Scientist: What surface does the binder cover on this target, a four helix bundle protein from Bacillales?

Colleague: A long, largely hydrophobic stretch of helices, with some strand and loop residues and scattered polar side chains. The binder, a 69-residue minibinder, lays two helices against it, joined by a loop. Every structure and binding outcome here is a prediction from modelling, not a measurement.

Scientist: The target sequence is MISGTPKSLDDMVNDLQISKGMASLSVRQGVQISLFRKIGISGSKRDFYQLHTKAWALSLNTNIIQGEMMSQYLRRAKKLVLTERAESSIDESIEFFEFVIEQMKKILDQWEERKSSTK

The starting binder is SESALKSFILFINYFQINFLKFIKDILKEDSDKDDDEVKEFIKELEKKIEKRMKMTELIDKVLSVFFKN

In silico complex, binder last:
Amino acid sequence: MISGTPKSLDDMVNDLQISKGMASLSVRQGVQISLFRKIGISGSKRDFYQLHTKAWALSLNTNIIQGEMMSQYLRRAKKLVLTERAESSIDESIEFFEFVIEQMKKILDQWEERKSSTK
Amino acid sequence: SESALKSFILFINYFQINFLKFIKDILKEDSDKDDDEVKEFIKELEKKIEKRMKMTELIDKVLSVFFKN
């Protein structure tokens, strides 16, 4: 389980030498994929961010969702290509990618069961 | 370790970027470039590739803040 000191946007600007707009975008995207979570600190109006305690599992789940989108893109491309060679290449990619996604789902399920069984 | 988590996140993001590029390249090489559906799909892929690359670079930088101290 990974947990870091909460950081504000100003902390990221100072530590990374990036604009506040870039820091805000990075953090928003990290929250959207559940890598970070937004927290409030008593006595401050500023938003703070920290690594999500389940970052490994949530990162894997995000990649499963993105991977299912990739499979749909491959199927869409298959309908648009003109040659059997391209169709064959796409078919091989679909088979491999869907197999990988299925294994990732099994890994995530096993990890969640393992955590539930461990006190 | 923190290095392993960062490496895993970056690996998965770059892997997905490369697949998007693969799909785009097949369409550019082996489809009817005048087809409106093909044109729109390539634009969609280019936008996703760009967004994903920018996000990966920013996440790499932000993870460095959390894992260094």

Each design edits the running best and is compared with it. What does isoleucine 9 to phenylalanine do, in the binder's first helix?

Colleague: It is predicted to be neutral, so the start remains the running best. Ile9 only grazes the target's Leu35 and Ser59. The larger ring reaches the target's Ile33, but that contact apparently adds little.

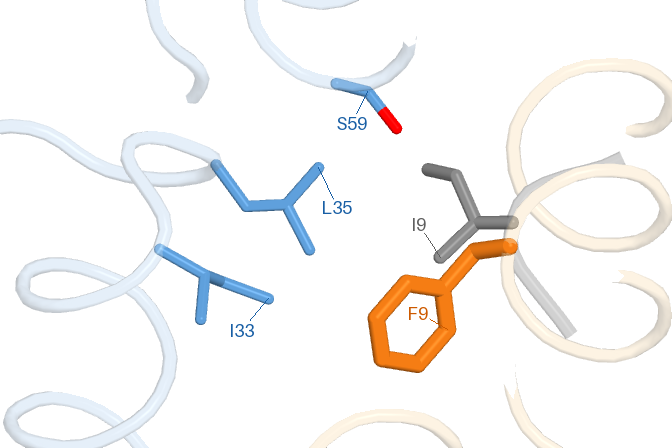
Isoleucine 9 to phenylalanine near the target's Ile33, Leu35 and Ser59, with the old side chain gray, the new one orange and target residues blue. Here and below, any dashes link polar atoms that lie close in one sampled model; the discussion ignores those that don't recur across predictions.

Scientist: How about leucine 27 to tyrosine, in the first helix, with aspartate 30 to methionine, in the loop?

Colleague: That design ranks worse and is dropped. Tyr27 keeps the leucine's contacts with the target's Ala77 and Leu80, and adds packing and backbone hydrogen bonds nearby. But Asp30 hydrogen-bonds to the target's Leu82 and Thr83, whereas Met30 merely rests against Ala86. Losing that polar anchor may outweigh the gains, though neither edit is seen alone.

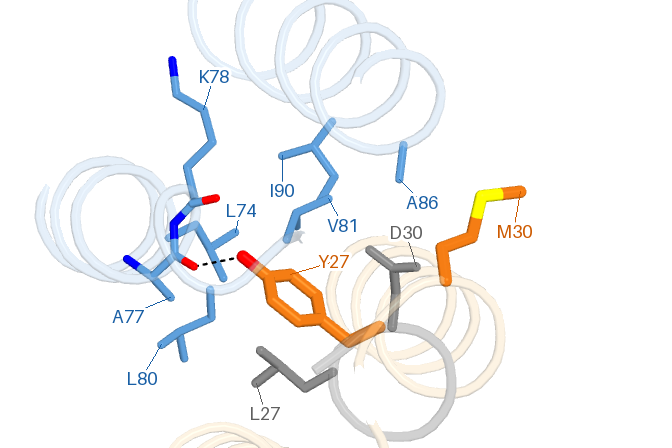
Leucine 27 to tyrosine and aspartate 30 to methionine, with the target's Ala77, Leu80, Val81, Ala86 and Ile90.

Scientist: And isoleucine 12 to leucine with phenylalanine 19 to isoleucine, both in the first helix?

Colleague: Predicted binding is improved, making this the running best. Position 12 still touches the target's Asn63, and position 19 its Phe97, so the contacts offer little explanation. Leucine generally suits a helix better than isoleucine, but the other edit introduces an isoleucine, and the credit belongs to the pair.

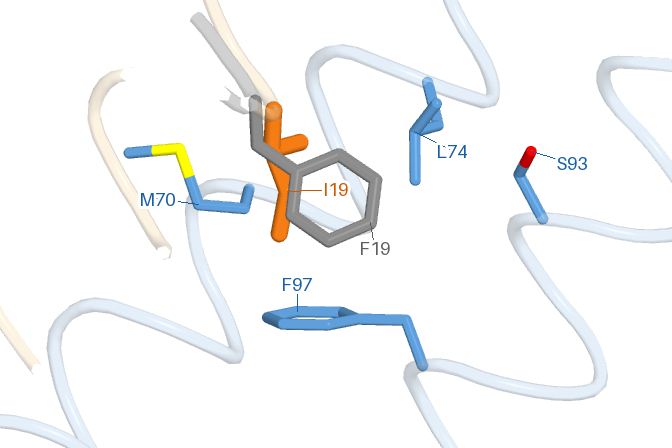
Phenylalanine 19 to isoleucine beside the target's Met70, Leu74, Ser93 and Phe97.

Scientist: What if isoleucine 9 to phenylalanine comes with glutamine 16 to leucine and, in the second helix, phenylalanine 66 to leucine?

Colleague: Together they are predicted to stabilize the complex, and all three carry forward. Gln16 hydrogen-bonds to the target's Asn63, while Leu16 instead lies against its Met70 and Phe97, plausible partners for a nonpolar side chain. Phe9 settles on the target's Leu35. Leu66 gives up the target's Tyr49 and Leu51 but keeps Lys7, Met12, Phe36 and Gln50. Phe9 alone was neutral earlier, which points tentatively to the other edits.

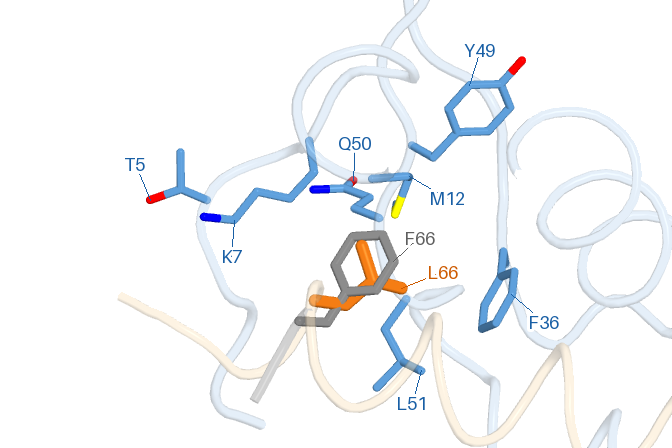
Phenylalanine 66 to leucine among the target's Lys7, Met12, Phe36, Tyr49, Gln50 and Leu51.

Scientist: Next is isoleucine 23 to tyrosine with lysine 48 to valine, one in each helix.

Colleague: The pair is predicted to be deleterious and is set aside. Tyr23 forms hydrogen bonds with the target's Ser89 and Ser93 but leaves its Tyr73, which the short Val48 also hardly reaches. The binder's Phe22 loses its packing too. The bulky tyrosine may disturb its neighbors more than the new bonds repay.

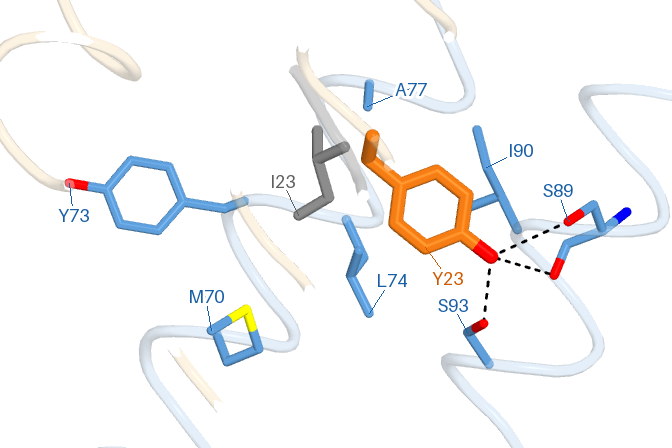
Isoleucine 23 to tyrosine near the target's Tyr73, Leu74, Ser89, Ile90 and Ser93.

Scientist: What about arginine 52 to tyrosine and lysine 61 to glutamine, along the second helix?

Colleague: Predicted binding is unchanged, and the running best stands. Tyr52 exchanges the arginine's hydrogen bond to the target's Gln66 for added packing on its Met70, perhaps an even trade. Gln61 touches the target's Leu16 just as the lysine does.

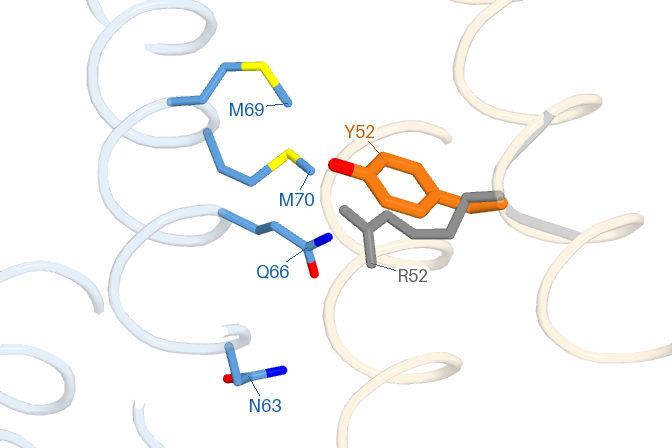
Arginine 52 to tyrosine beside the target's Asn63, Gln66, Met69 and Met70.

Scientist: And leucine 5 to phenylalanine, near the start of the first helix?

Colleague: This ranks better and becomes the running best. Leu5 touches the target's Leu51 and Trp56. Phe5 keeps those and also reaches its Ile2, Leu35 and Ala55. As the only edit, it earns the credit, probably because the broad ring fills this hydrophobic patch more fully.

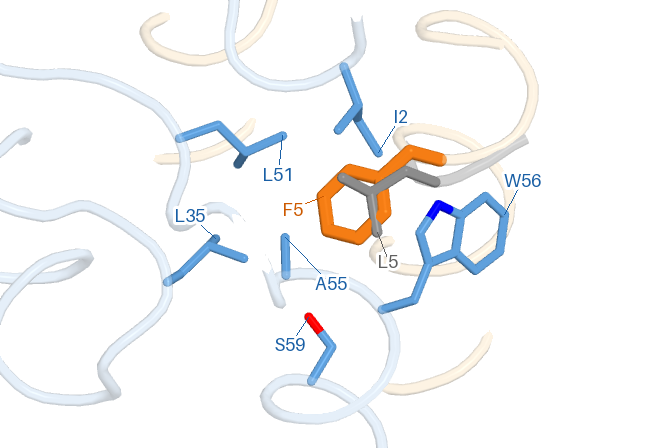
Leucine 5 to phenylalanine among the target's Ile2, Leu35, Leu51, Ala55 and Trp56.

Scientist: What happens with lysine 48 to glutamate, reversing a charge in the second helix?

Colleague: It ranks about the same and is not kept. Lys48 lies against the target's Tyr73 and hydrogen-bonds to it, while Glu48 scarcely touches it. The binder's Glu44 loses its bond to that tyrosine as well, so these bonds seem dispensable.

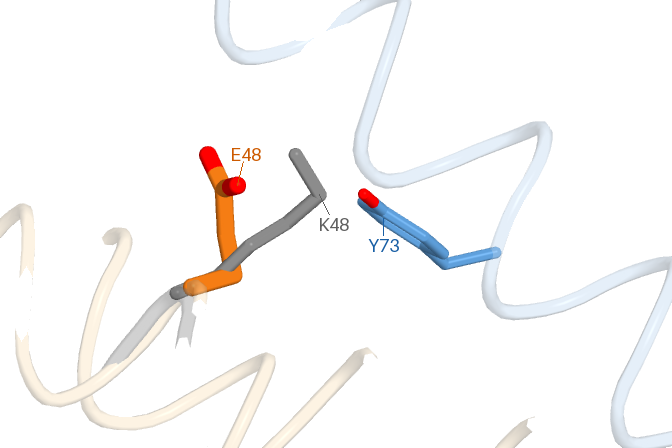
Lysine 48 to glutamate next to the target's Tyr73.

Scientist: How do phenylalanine 8 to leucine and phenylalanine 41 to isoleucine fare, one in each helix?

Colleague: Predicted binding is reduced, so both phenylalanines stay. Leu8 leaves the target's Trp56 for its Leu60 and Met104, and the binder's Ala4 and Phe5 shed contacts too. Ile41 holds the target's Tyr73 and Arg76 but misses Ala77. Either loosened packing around the tryptophan or a poorer fit at position 41 could be responsible.

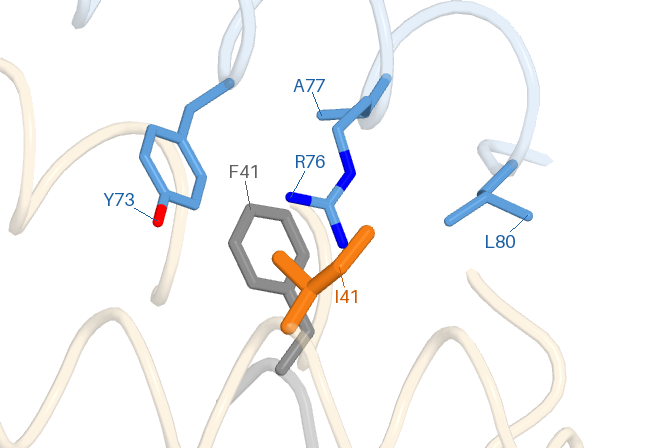
Phenylalanine 41 to isoleucine with the target's Tyr73, Arg76, Ala77 and Leu80.

Scientist: And phenylalanine 41 to leucine by itself?

Colleague: That edit is predicted to be neutral, leaving the running best in place. Leucine covers the target's Tyr73, Arg76 and Ala77, as phenylalanine does, so the site appears not to need an aromatic ring.

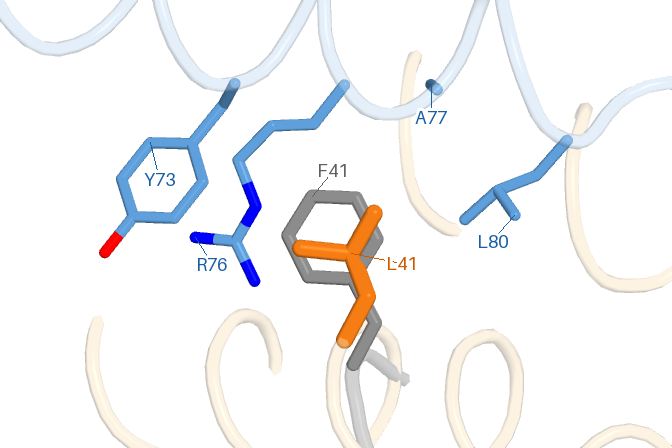
Phenylalanine 41 to leucine against the target's Tyr73, Arg76, Ala77 and Leu80.

Scientist: Back in the first helix, what about leucine 10 to arginine with phenylalanine 15 to tryptophan?

Colleague: The pair is predicted to be beneficial and gives a new running best. Phe15 touches the target's Phe97. Trp15 extends across its Val100, Ile101 and Met104 as well, and hydrogen-bonds to Asn63. Tryptophan offers a large nonpolar face and a ring nitrogen that can donate a hydrogen bond, which suits this mixed site. Position 10 has no lasting target contact either way, so Trp15 is the likelier cause, though it is not isolated.

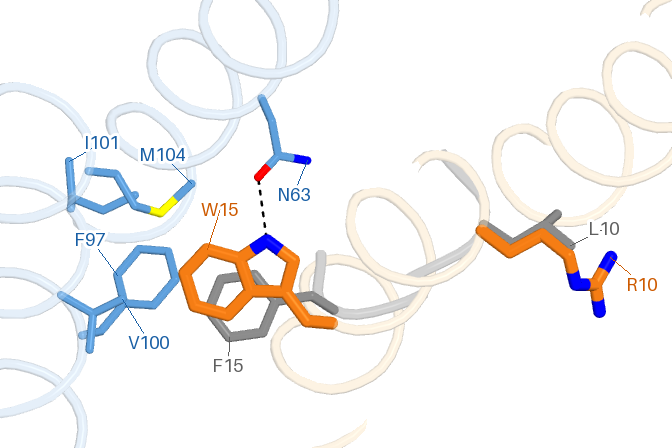
Phenylalanine 15 to tryptophan and leucine 10 to arginine, with the target's Asn63, Phe97, Val100, Ile101 and Met104.

Scientist: What does phenylalanine 41 to leucine do in this background?

Colleague: Predicted binding is again unchanged, and Phe41 stays. The leucine has the same partners as the ring. Nearby, the binder's Leu45 gains the target's Tyr73 while the binder's Leu27 loses the target's Leu80, shifts that may cancel.

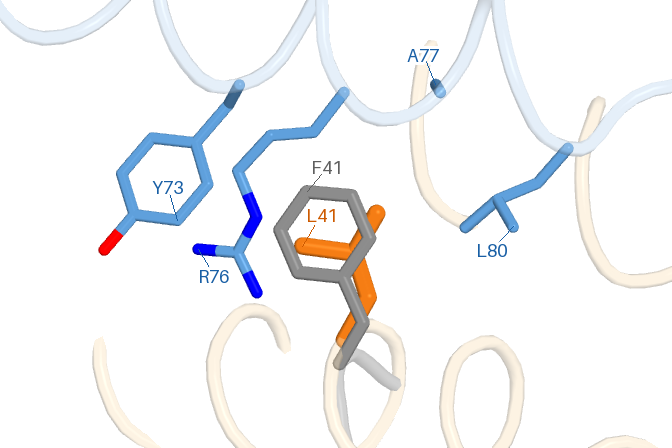
Phenylalanine 41 to leucine beside the target's Tyr73, Arg76, Ala77 and Leu80.

Scientist: And phenylalanine 41 to leucine combined with lysine 48 to glutamate?

Colleague: The combination ranks level with the running best and is not adopted. Leu41 preserves the ring's contacts, while Glu48 leaves the target's Tyr73 for its Met69. Each edit is tolerated separately, and pairing them reveals no extra benefit.

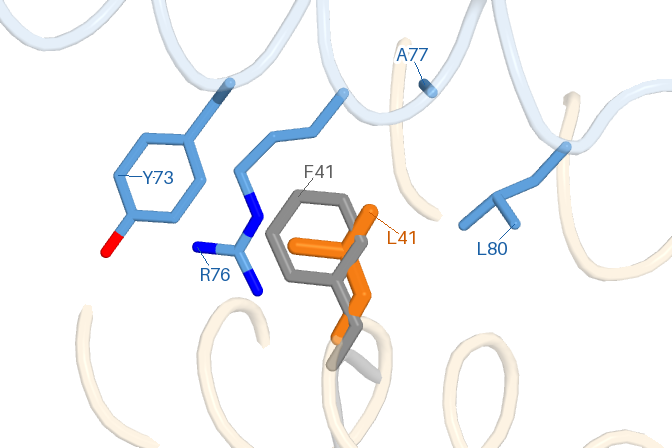
Phenylalanine 41 to leucine near the target's Tyr73, Arg76, Ala77 and Leu80.

Scientist: What about glutamate 37 to glutamine, early in the second helix?

Colleague: It is predicted to be neutral, so the glutamate remains. Glu37 rests on the target's Leu80, and Gln37 only brushes it. Neither that contact nor the charge seems to matter much.

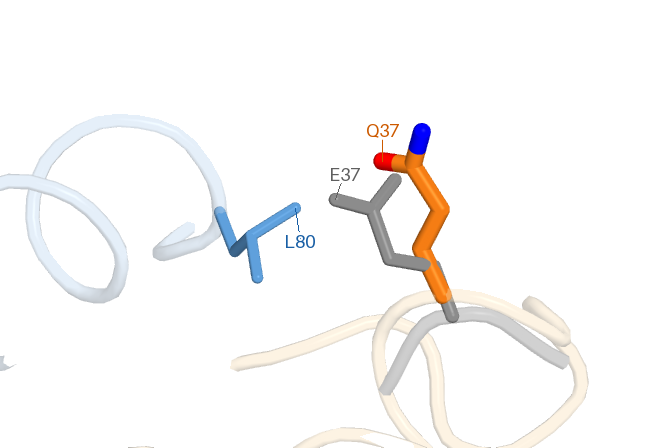
Glutamate 37 to glutamine beside the target's Leu80.

Scientist: Take phenylalanine 5 to valine, leucine 12 to phenylalanine and leucine 66 to asparagine together.

Colleague: That design ranks far worse and is discarded. Val5 keeps only the target's Trp56, losing Met1, Leu35 and Ala55. Phe12 shifts from the target's Ser59 and Leu60 toward Ile101 and Met104, giving up a backbone hydrogen bond to Asn63. Polar Asn66 has no stable contact, where leucine sits against the target's Lys7, Phe36 and Gln50. Stripping hydrophobic packing from both ends of the binder's chain plausibly explains the large drop, but the edits' shares are unknown.

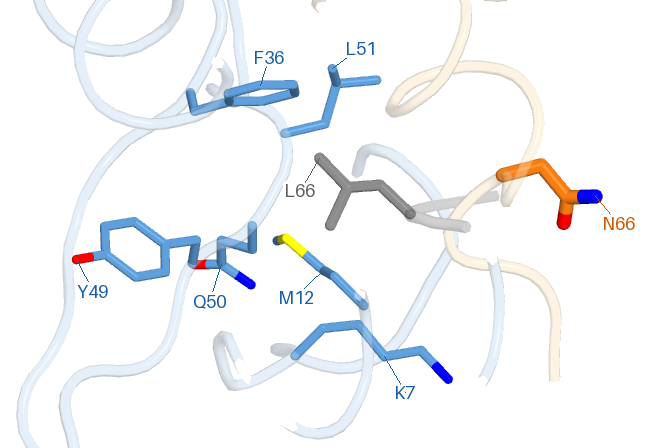
Leucine 66 to asparagine near the target's Lys7, Met12, Phe36, Tyr49, Gln50 and Leu51.

Scientist: How about leucine 12 to lysine, with serine 31 to lysine in the loop?

Colleague: These are predicted to destabilize the complex, and neither is kept. Lys12 still touches the target's Asn63 but loses Ser59 and Leu60, and the binder's Trp15 loses its bond to that asparagine. Position 31 goes from marginal contact to none that lasts. A charge intruding beside the tryptophan is therefore the likelier problem.

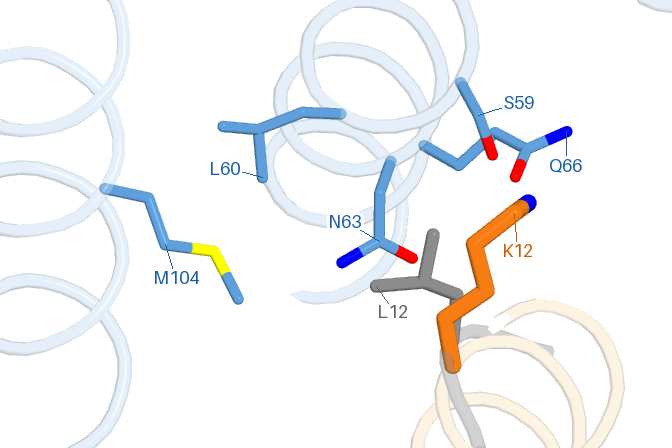
Leucine 12 to lysine among the target's Ser59, Leu60, Asn63, Gln66 and Met104.

Scientist: And leucine 16 to tyrosine, phenylalanine 41 to leucine and lysine 61 to methionine?

Colleague: Predicted binding is reduced, so the running best holds. Tyr16 keeps the target's Gln66 and Met70 but loses Asn63 and Phe97, and Trp15 in the binder again loses its hydrogen bond. Leu41 retains its partners and is neutral alone, while Met61 adds contact with the target's Ile18. That makes an ill-fitting tyrosine the main suspect, without proving it.

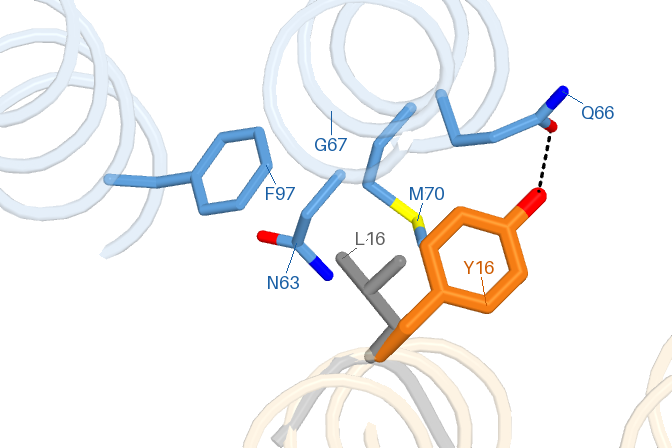
Leucine 16 to tyrosine with the target's Asn63, Gln66, Gly67, Met70 and Phe97.

Scientist: Which design is best overall?

Colleague: The one that introduces Arg10 and Trp15, also carrying Phe5, Phe9, Leu12, Leu16, Ile19 and Leu66. It ranks far better than the start, with a confidently predicted interface. Its sequence is SESAFKSFFRFLNYWLINILKFIKDILKEDSDKDDDEVKEFIKELEKKIEKRMKMTELIDKVLSVLFKN

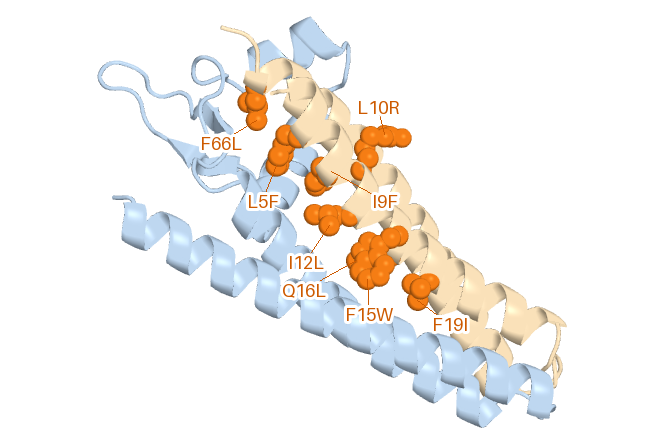
The final complex, with the target pale blue, the binder pale orange and side chains that differ from the start as orange spheres.

Scientist: So what does this target want from a binder?

Colleague: The predictions favor a well-fitted hydrophobic face on the first helix. That means phenylalanine at binder position 5, the only edit to help on its own, with Phe8 beside it on the target's Trp56. They also favor tryptophan at 15, flanked by leucines at 12 and 16, around the target's Asn63 and Phe97, and compact nonpolar side chains at 19 and 23. In the loop, they favor keeping Asp30 bonded to the target's Leu82 and Thr83. The second helix does well with leucine at 66 near the target's Phe36, and accepts phenylalanine or leucine at 41, while its polar positions 37, 48, 52 and 61 tolerate some change.

Judging from combined edits, the predictions argue against shrinking positions 5 or 8, putting a charge or ring at 12, placing tyrosine at 16 or 23, or making 66 polar. They give no reason to chase new hydrogen bonds at the expense of established packing.